# Designing an antibody Fv against a Tetrahymena kinase domain protein

The target is a kinase domain protein from Tetrahymena thermophila, possibly a single domain of it: MLILSALQKCQKITNLTLHLSQSNVNLDLAKIIASALEKCQNITNLTLDLRQNNLSQGEQKVIYDQLKNTLKKAKEITVKI

The starting Fv, with VH and VL each numbered sequentially: VH: QVQLVQSGAEVKKPGSSVKVSCKASGGTISDLGISWVRQAPGQGLEWMGWILPIIGLTNYAQKFQGRVIITADESSNTAYMELNSLKSEDTAVYYCAKDLKTEEDGSGYFRRLGLDIWGQGTMVTVSS VL: DIVLTQTPLSLPVSLGDQASISCRSSQSLVYSDGDNMLHWYLQKPGQSPKLLIYKASYRLSGVPDRFSGSGSGTDFTLKISRVEAEDLGVYFCSQSLGFNRLTFGAGTKLELK

In silico complex, binder last:
């Protein structure tokens, strides 16, 4: 079970790619991950690979919209389902 | 070039807790994925859990859910594994290990390709 | 959890023999990018495990070329073309499909006959 347990300092990162395919990531966990990225305000490019987690296109849109609202400097956000 | 150095051996009573440290050198812990793996005497390897320190994302084996807490501290460049409610069957060597990064993986790319650098191990003995 | 079954559990050899160790997975280890997320380790007595092969067939830097890995999907093999004394120990396969739980096979002890 994936759990987010601590405050993060990722302010130096401009590119982040998380390979979370086949990782039992449901919508709730994906939203928690998206919220944690609030501290990573210098991200310009984000890829969240969520293929094969049984997420719908509607859930993808929810995750994408949250990431777009969270990452003010992002030029490219990709959520793969 | 990354090295992982663990805290020393511990002798514990049943019902107590242990917290093992894993200090990284030659690299920054926020660039790593860290697993904890244990090995009871004469037994195979048992994965306990994993942390991605940069965002604090953890994953625990079901067997340890509720008893294990894996954390990382960027300022000390150290990961920790705490195991609570110890039993005699928790007697084991506990290892930390980092995910392999290939030349194609840059900063900010996280995936799991096997555990290439291991700490020296910490013997935890639980006895009454 | 993904179960990895290693055979044999004990493999007695003479130095210079070819050795072959099998690891079979309860489900496919092919990741979304096509890679086989199966890895091989050697553990010598009193030592930490050492990674030898990752993604089924890629040797980690410094691993001798007498070690080779093959297979895909659910069936994987580690071969040692000519066993040397330093190769003795317990071999584990492991899978890292996704960020899910990592699992290990039970191990294969490579030992002198």
């Amino acid at each position: 079970m994936l759990i987010l347990s601590a405050l993060q300092k990722c302010q130096k990162i401009t590119n982040l790619t998380l390979h979370l395919s086949q990782s039992n990531v449901n919508l709730d966990l994906a939203k928690i991950i998206a919220s944690a990225l609030e501290k990573c305000q210098n991200i310009t490019n984000l890829t969240l690979d969520l293929r094969q987690n049984n997420l719908s296109q509607g859930e993808q849109k929810v995750i994408y919209d949250q990431l777009k609202n969270t990452l003010k400097k992002a030029k490219e956000i990709t959520v793969k389902i | 070039q990354v090295q992982l150095v663990q805290s020393g051996a511990e002798v514990k009573k049943p019902g107590s807790s242990v917290k093992v440290s894993c200090k990284a050198s030659g690299g920054t812990i926020s660039d790593l994925g860290i697993s904890w793996v244990r090995q009871a005497p004469g037994q195979g390897l048992e994965w306990m859990g994993w942390i991605l320190p940069i965002i604090g994302l953890t994953n625990y084996a079901q067997k340890f859910q509720g008893r294990v807490i894996i954390t990382a501290d960027e300022s000390s460049n150290t990961a920790y594994m705490e195991l609570n409610s110890l039993k005699s069957e928790d007697t084991a060597v506990y290892y930390c290990a980092k995910d392999l990064k290939t030349e194609e993986d840059g900063s900010g790319y996280f995936r799991r390709l096997g555990l290439d650098i291991w700490g020296q191990g910490t013997m935890v003995t639980v006895s009454s | 959890d993904i179960v990895l079954t290693q055979t044999p559990l004990s493999l007695p050899v003479s130095l210079g023999d070819q050795a072959s160790i099998s690891c079979r997975s309860s489900q496919s280890l092919v990741y979304s990018d096509g890679d086989n997320m199966l890895h091989w380790y050697l553990q010598k007595p009193g030592q930490s495990p050492k990674l030898l092969i990752y993604k089924a067939s890629y040797r980690l830097s410094g691993v001798p070329d007498r070690f080779s890995g093959s297979g895909s999907g659910t069936d994987f093999t580690l071969k040692i073309s000519r066993v040397e004394a330093e190769d003795l120990g317990v071999y584990f396969c492991s899978q890292s499909l996704g960020f899910n739980r990592l699992t290990f096979g039970a191990g294969t002890k490579l030992e002198l006959k």

Every structure here is a computer model, and every binding outcome is predicted from those models rather than measured.

## 1. What do VH I55W and VL L97S do together?

They bring a large predicted loss, so the starting design remains the parent. VH Ile55 in CDR-H2 grazes target Leu4, Leu18 and Leu37, while VL Leu97 in CDR-L3 rests against target Gln22. The new design has no reliable pose. Tryptophan may be too bulky, or serine too small to replace the leucine contact.

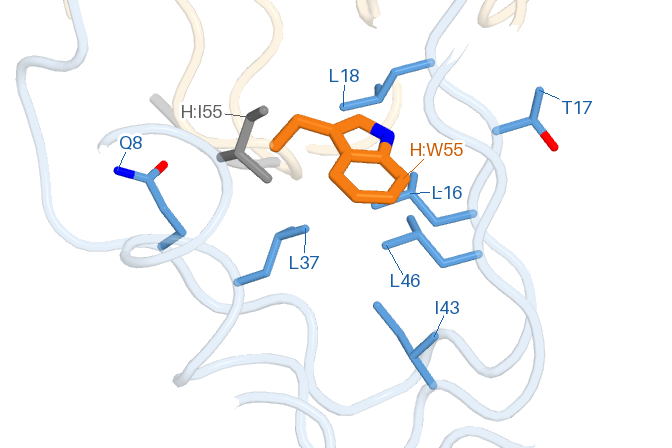
VH I55W is laid onto the parent's pose near target Leu18 and Leu37, with the old side chain gray, the new one orange and target residues blue. These views use one predicted model apiece and draw its polar contacts as dashes; only those that persist from model to model count as bonds in the text.

## 2. How does VL N100D affect binding?

The modelled interaction gets stronger, and this design becomes the parent. In CDR-L3, VL Asn100 touches target Ser23 and hydrogen-bonds to the Gln22 backbone. Aspartate keeps the Ser23 contact and bonds to Asn24 instead, while VL Arg101 takes over at Gln22. The carboxylate, a good hydrogen-bond acceptor, probably helps engage more of this polar loop.

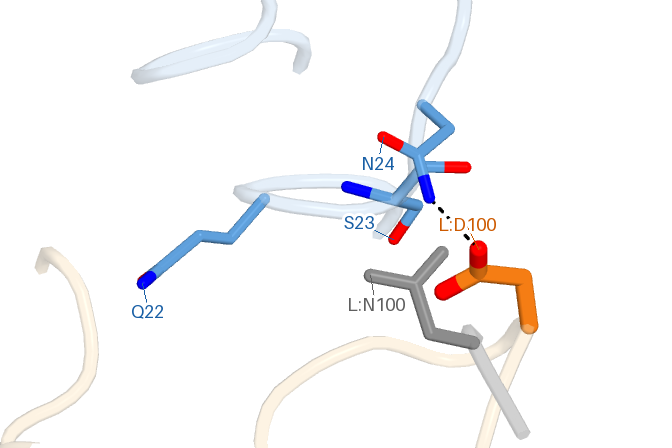
VL N100D is shown with target Gln22, Ser23 and Asn24.

## 3. What happens with VH G106V and Y109V?

This CDR-H3 pair gives a predicted gain and is carried into the parent. VH position 106 has no lasting target contact either way. VH Val109 keeps the tyrosine's packing against target Thr17 but gives up its contacts with His19. Valine favors an extended backbone, which may suit pairing with this target strand, but neither substitution can be credited alone.

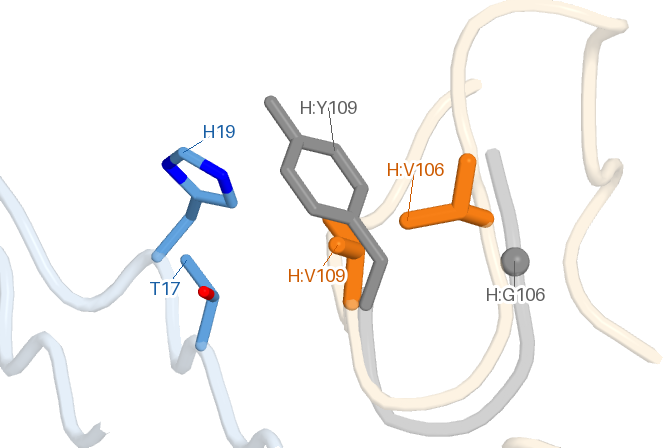
VH Y109V and G106V are shown with target Thr17 and His19.

## 4. How does the parent respond to VH D31R and G108V?

The design is expected to be a weaker binder. In CDR-H1, VH Asp31 brushes target Lys9, whereas arginine brushes Lys12 and Ile13. VH Val108 in CDR-H3 keeps glycine's backbone bond to target Thr17, adds one to Asn15 and packs against Ile13 and Leu16. However, VH Pro53 and Ile54 lose their contacts with target Leu7, which may outweigh those additions.

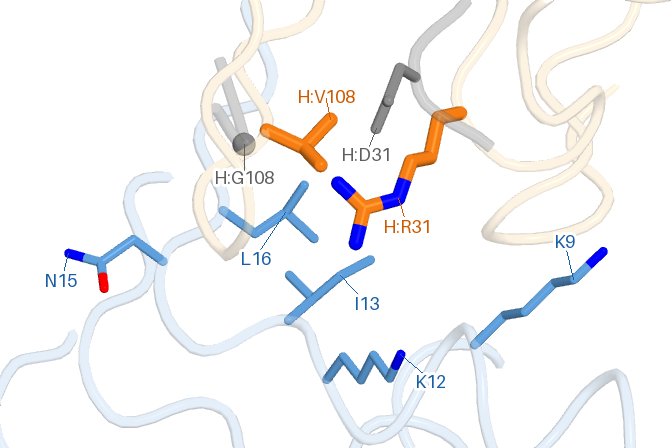
VH G108V and D31R are shown with target Lys9, Lys12, Ile13, Asn15 and Leu16.

## 5. What follows from VH T102Y with G108V?

A predicted loss follows. VH position 102 in CDR-H3 makes no stable target contact as threonine or tyrosine. VH Val108 again adds contacts with target Ile13, Asn15 and Leu16, and VH Val106 bonds to Thr14. Meanwhile VH Phe110 leaves target Leu16 and VH Glu74 releases Gln8 and Lys9, so contacts are partly traded away.

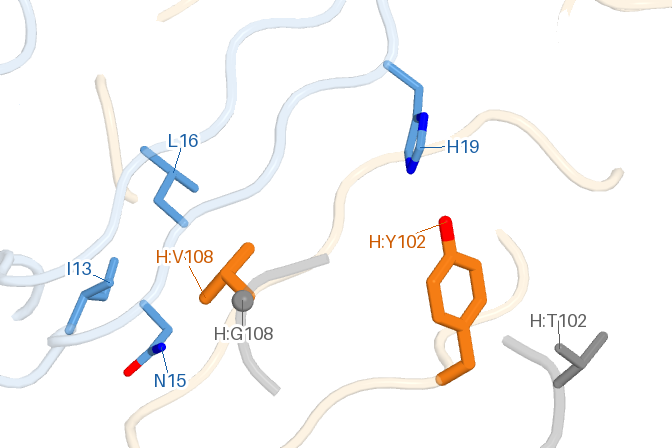
VH G108V and T102Y are shown with target Ile13, Asn15, Leu16 and His19.

## 6. What does VH G108V do alone?

The modelled interaction gets weaker. Valine still adds a backbone bond to target Asn15 and packing against Ile13 and Leu16, so the contacts do not explain the result. Glycine's flexibility may help CDR-H3 fit in this parent.

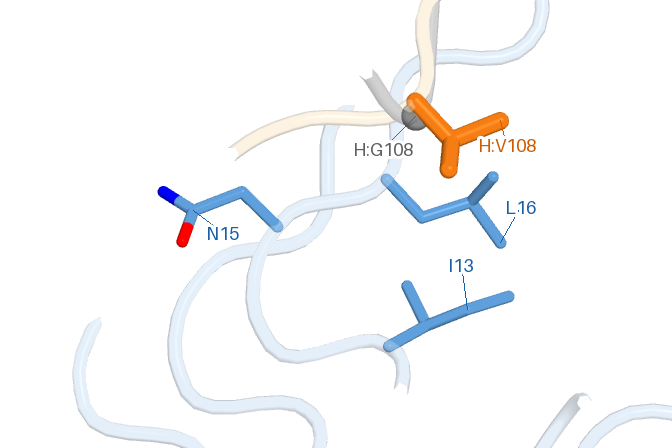
VH G108V is shown with target Ile13, Asn15 and Leu16.

## 7. How do VH S30D, I55L and R111Y fare?

The design is expected to be a much weaker binder. VH position 30 stays against target Lys9, and position 55 shifts from Leu37 to Leu18. In CDR-H3, VH Tyr111 touches target His19 but lacks arginine's hydrogen bond to it. Contacts with target Leu7 also disappear. Either loss could matter, and the substitutions cannot be separated.

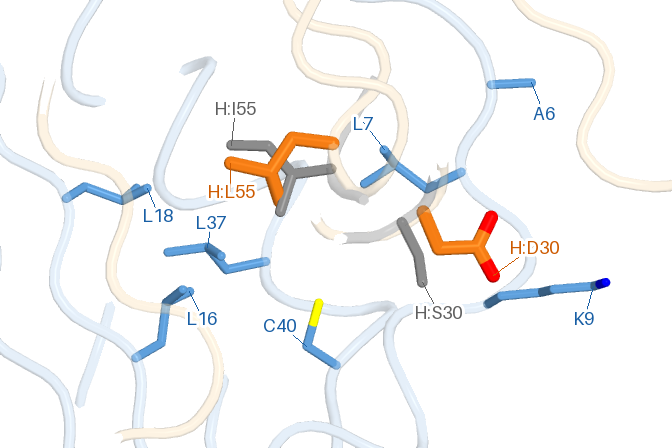
VH I55L and S30D are shown with target residues including Leu7, Lys9, Leu18 and Leu37.

## 8. What comes of VH P53Y, VH N59I and VL S32I?

The result is a large predicted loss. In CDR-H2, VH Pro53 lies against target Leu7, but tyrosine only skims Ala6, and VH Ile59 drops asparagine's contact with Met1. In CDR-L1, VL Ile32 touches target Arg51 and Gln52 but cannot make serine's hydrogen bonds to Ser21 and Arg51. Any of these could contribute.

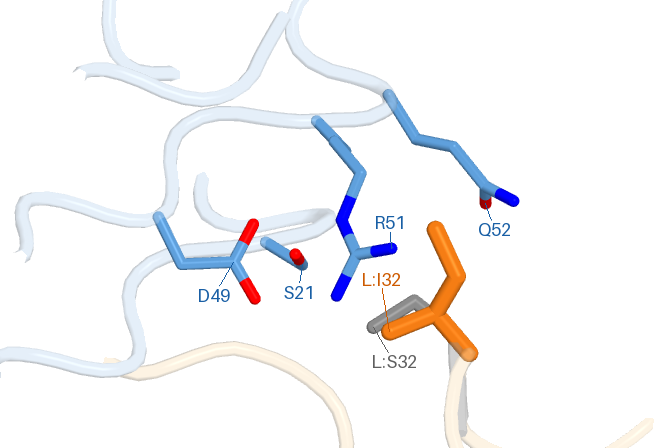
VL S32I is shown with target Ser21, Asp49, Arg51 and Gln52.

## 9. What does VH D31R do alone?

It gives a predicted loss. Aspartate's light contact with target Lys9 goes, and arginine finds no lasting partner. VH Pro53, Ile54 and Glu74 also lose contacts with target Leu7. A positive charge near Lys9 and Lys12 may unsettle this edge of the interface.

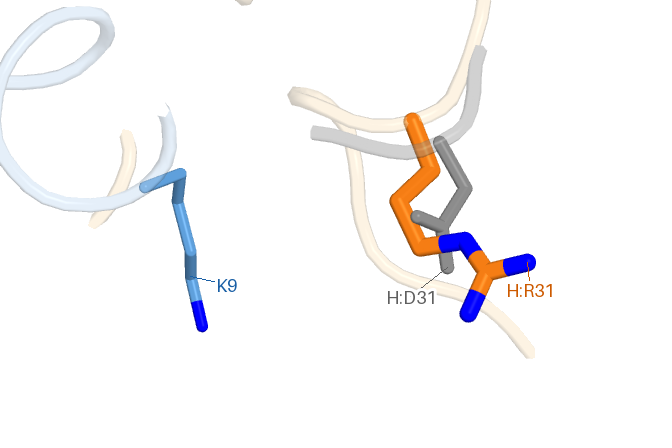
VH D31R is shown with target Lys9.

## 10. Does VH K101N change anything?

The modelled interaction gets weaker. Neither lysine nor asparagine at this CDR-H3 position holds a contact with the target, so the interface offers no explanation. An indirect effect on loop shape or charge is possible.

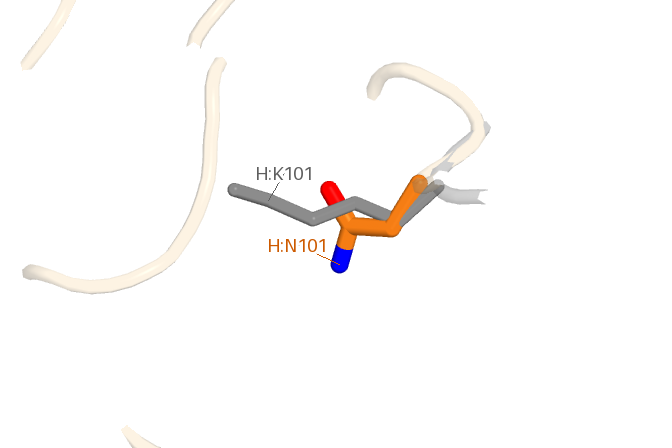
VH K101N is shown, with no target residue close enough to draw.

## 11. What happens when VH S107E accompanies G108V?

The modelled interaction gets much weaker. VH Ser107 in CDR-H3 hardly reaches target Asn15, whereas glutamate packs against it, and VH Val108 makes its usual additions. Glutamate deepens the loss seen with G108V alone, for no reason evident in the contacts.

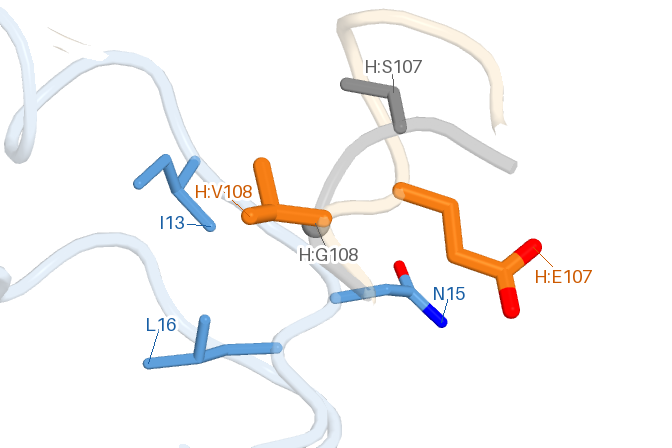
VH G108V and S107E are shown with target Ile13, Asn15 and Leu16.

## 12. What is the effect of VH R111D?

This charge reversal produces a large predicted loss. VH Arg111 packs against and hydrogen-bonds to target His19, which the shorter aspartate scarcely reaches. VL Ser32 also loses its bond to target Arg51. Together with design 7, this suggests that arginine's reach and hydrogen bonding both matter.

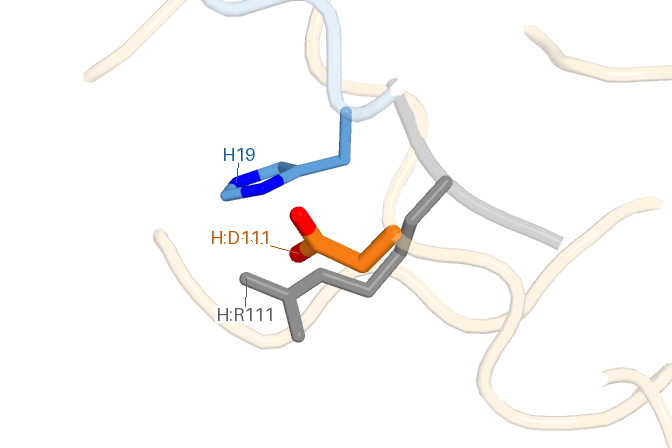
VH R111D is shown with target His19.

## 13. How does VL Y58N combine with VH S107E and G108V?

This design is expected to bind much more weakly than the parent. VL position 58 in CDR-L2 has no persistent target contact before or after. The VH pair meets the target as in design 11, and VH Glu74 loses its bond to the Lys9 backbone. The pair alone fares similarly, so little can be attributed to Y58N.

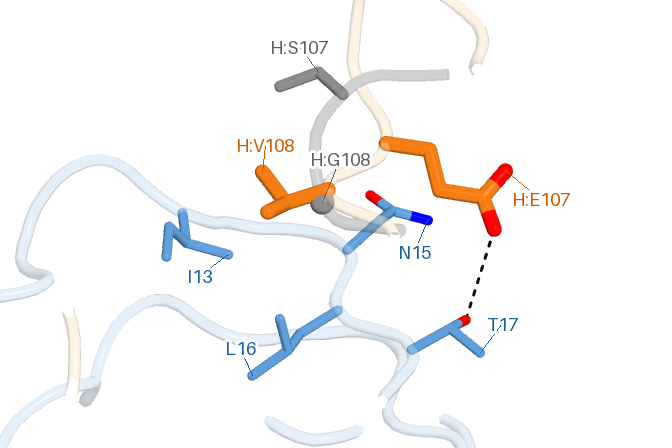
VH G108V and S107E are shown with target Ile13, Asn15, Leu16 and Thr17.

## 14. What does VL Y31H change?

It leads to a predicted loss. VL Tyr31 in CDR-L1 packs against target Ser21 and hydrogen-bonds to its backbone. Histidine bonds to Ser21 too, but loses the packing and the backbone bond. The larger ring probably fits this loop better.

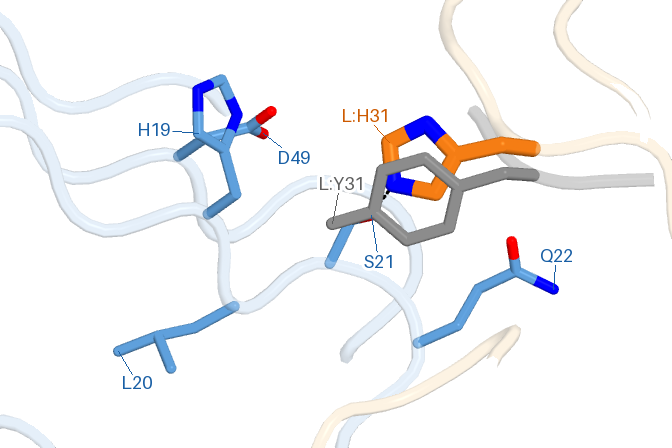
VL Y31H is shown with target residues including His19, Ser21 and Gln22.

## 15. What about VH G108V with VL L60F?

The design is expected to be a weaker binder. VL position 60 in CDR-L2 makes no stable target contact as leucine or phenylalanine. VH Val108 adds its familiar contacts with target Ile13, Asn15 and Leu16, while VH Glu74 leaves Gln8. The outcome resembles that of G108V alone.

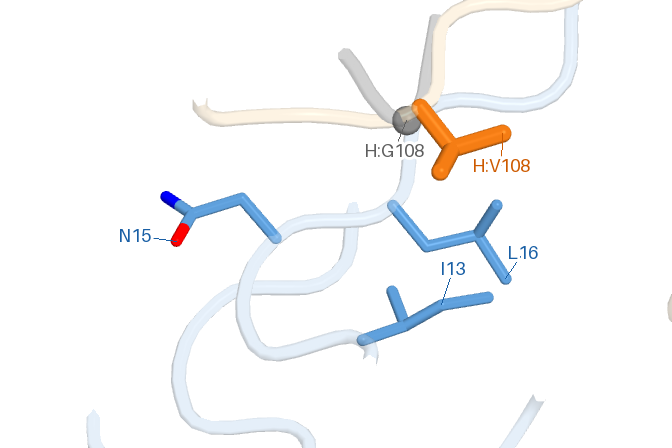
VH G108V is shown with target Ile13, Asn15 and Leu16.

## 16. How do VH D31R, S107E and G108V behave together?

They give a large predicted loss. VH Glu107 now packs against target Ile13 and Asn15 and hydrogen-bonds to Thr14 and the Asn15 backbone, with VH Val108 bound alongside as before. VH Arg31 only grazes target Lys12 and Ile13, and the Leu7 contacts vanish, as in every D31R design. The richer CDR-H3 network does not compensate.

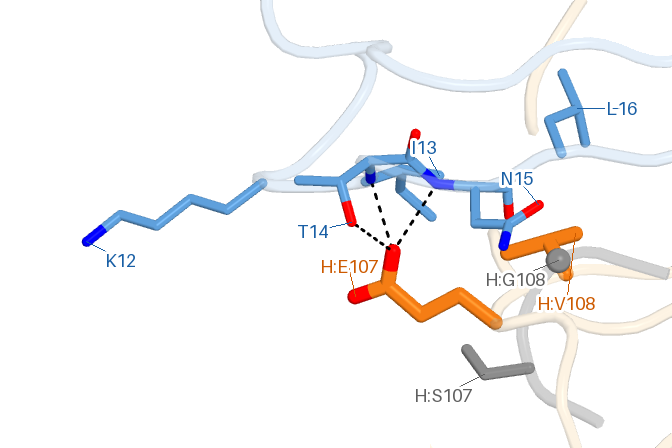
VH G108V and S107E are shown with target Lys12 through Leu16.

## 17. What results from VH I29Y and VL S32E?

The modelled interaction gets much weaker. VL Glu32 forms a salt bridge with target Arg51 and a hydrogen bond to Gln52, but gives up serine's bond to Ser21. In CDR-H1, VH Tyr29 loses isoleucine's faint contact with target Leu7, and VH Pro53, Ile54 and Glu74 release Leu7 too. Either side could be responsible.

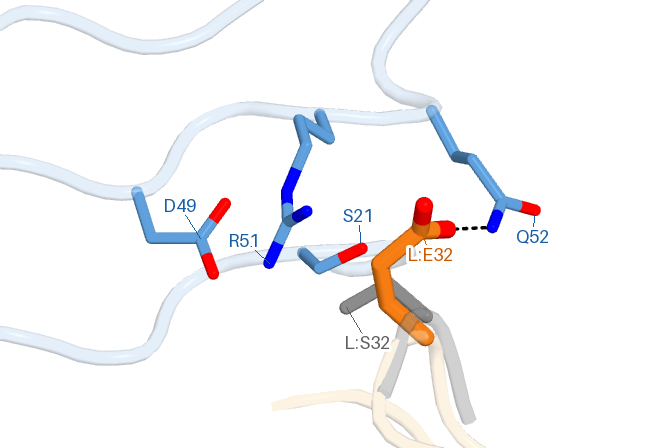
VL S32E is shown with target Ser21, Asp49, Arg51 and Gln52.

## 18. How does VL F99A combine with VH S107E and G108V?

The combination gives a predicted gain, and all three substitutions are kept. In CDR-L3, VL Ala99 retains the backbone bond to target Ser23 but gives up phenylalanine's packing against Leu20. VH Phe110 moves from target Leu16 to Leu20, VH Glu103 bonds to His19, and VH Trp50 meets Met1. VH Glu107 and Val108 engage the target as in design 16.

Only F99A separates this design from design 11, so it reverses the outcome in this background. Removing the ring may give CDR-H3 room to settle, although F99A is never tested alone.

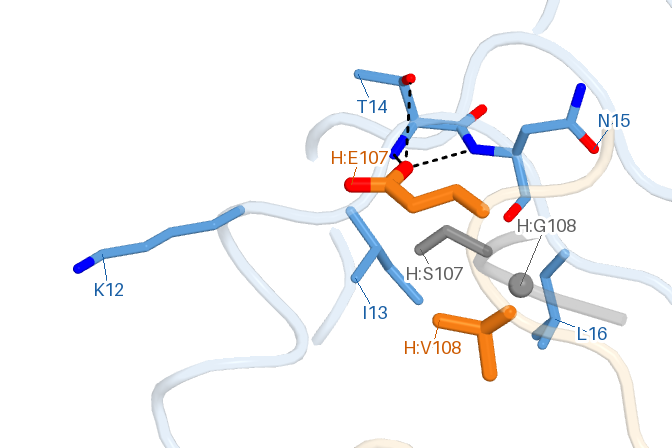
VH G108V and S107E are shown with target Lys12 through Leu16.

## What does this target want from a binder?

Design 18 is the best overall, with a confidently modelled interface and a large predicted gain over the start. It carries VH G106V, S107E, G108V and Y109V, plus VL F99A and N100D.

Its sequence is: VH: QVQLVQSGAEVKKPGSSVKVSCKASGGTISDLGISWVRQAPGQGLEWMGWILPIIGLTNYAQKFQGRVIITADESSNTAYMELNSLKSEDTAVYYCAKDLKTEEDVEVVFRRLGLDIWGQGTMVTVSS VL: DIVLTQTPLSLPVSLGDQASISCRSSQSLVYSDGDNMLHWYLQKPGQSPKLLIYKASYRLSGVPDRFSGSGSGTDFTLKISRVEAEDLGVYFCSQSLGADRLTFGAGTKLELK

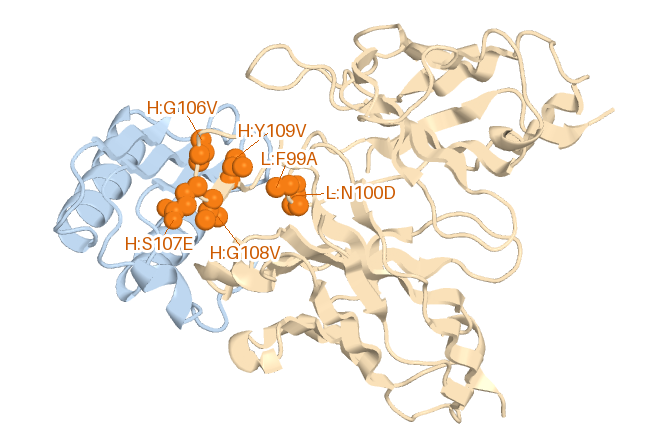
The final complex shows the target in pale blue, the binder in pale orange and the side chains that differ from the start as orange spheres.

The predictions favor CDR-H3 pairing its backbone with the target strand from Asn15 to His19, through VH Val108 and Phe110. VH Val109 covers target Thr17, and the long hydrogen-bond donor VH Arg111 sits against His19. VH Glu107 and Val108 are favored only together with the small VL Ala99.

CDR-H2 holds the target's N-terminal stretch through backbone bonds to Leu2, Leu4 and Leu7, with VH Pro53, Ile54 and Ile55 supplying nonpolar packing. Acidic VH Asp31 complements target Lys9. Along the target loop from Ser21 to Asn24, the models favor aromatic VL Tyr31, small polar VL Ser32 and acidic VL Asp100.

The predictions argue against arginine at VH 31, aspartate at VH 111, histidine at VL 31 and asparagine at VH 101. They also disfavor combinations that break the backbone bond between VH Ile54 and target Leu7. Extra contacts often accompany a predicted loss here, so each substitution needs judging alongside its neighbors in both chains.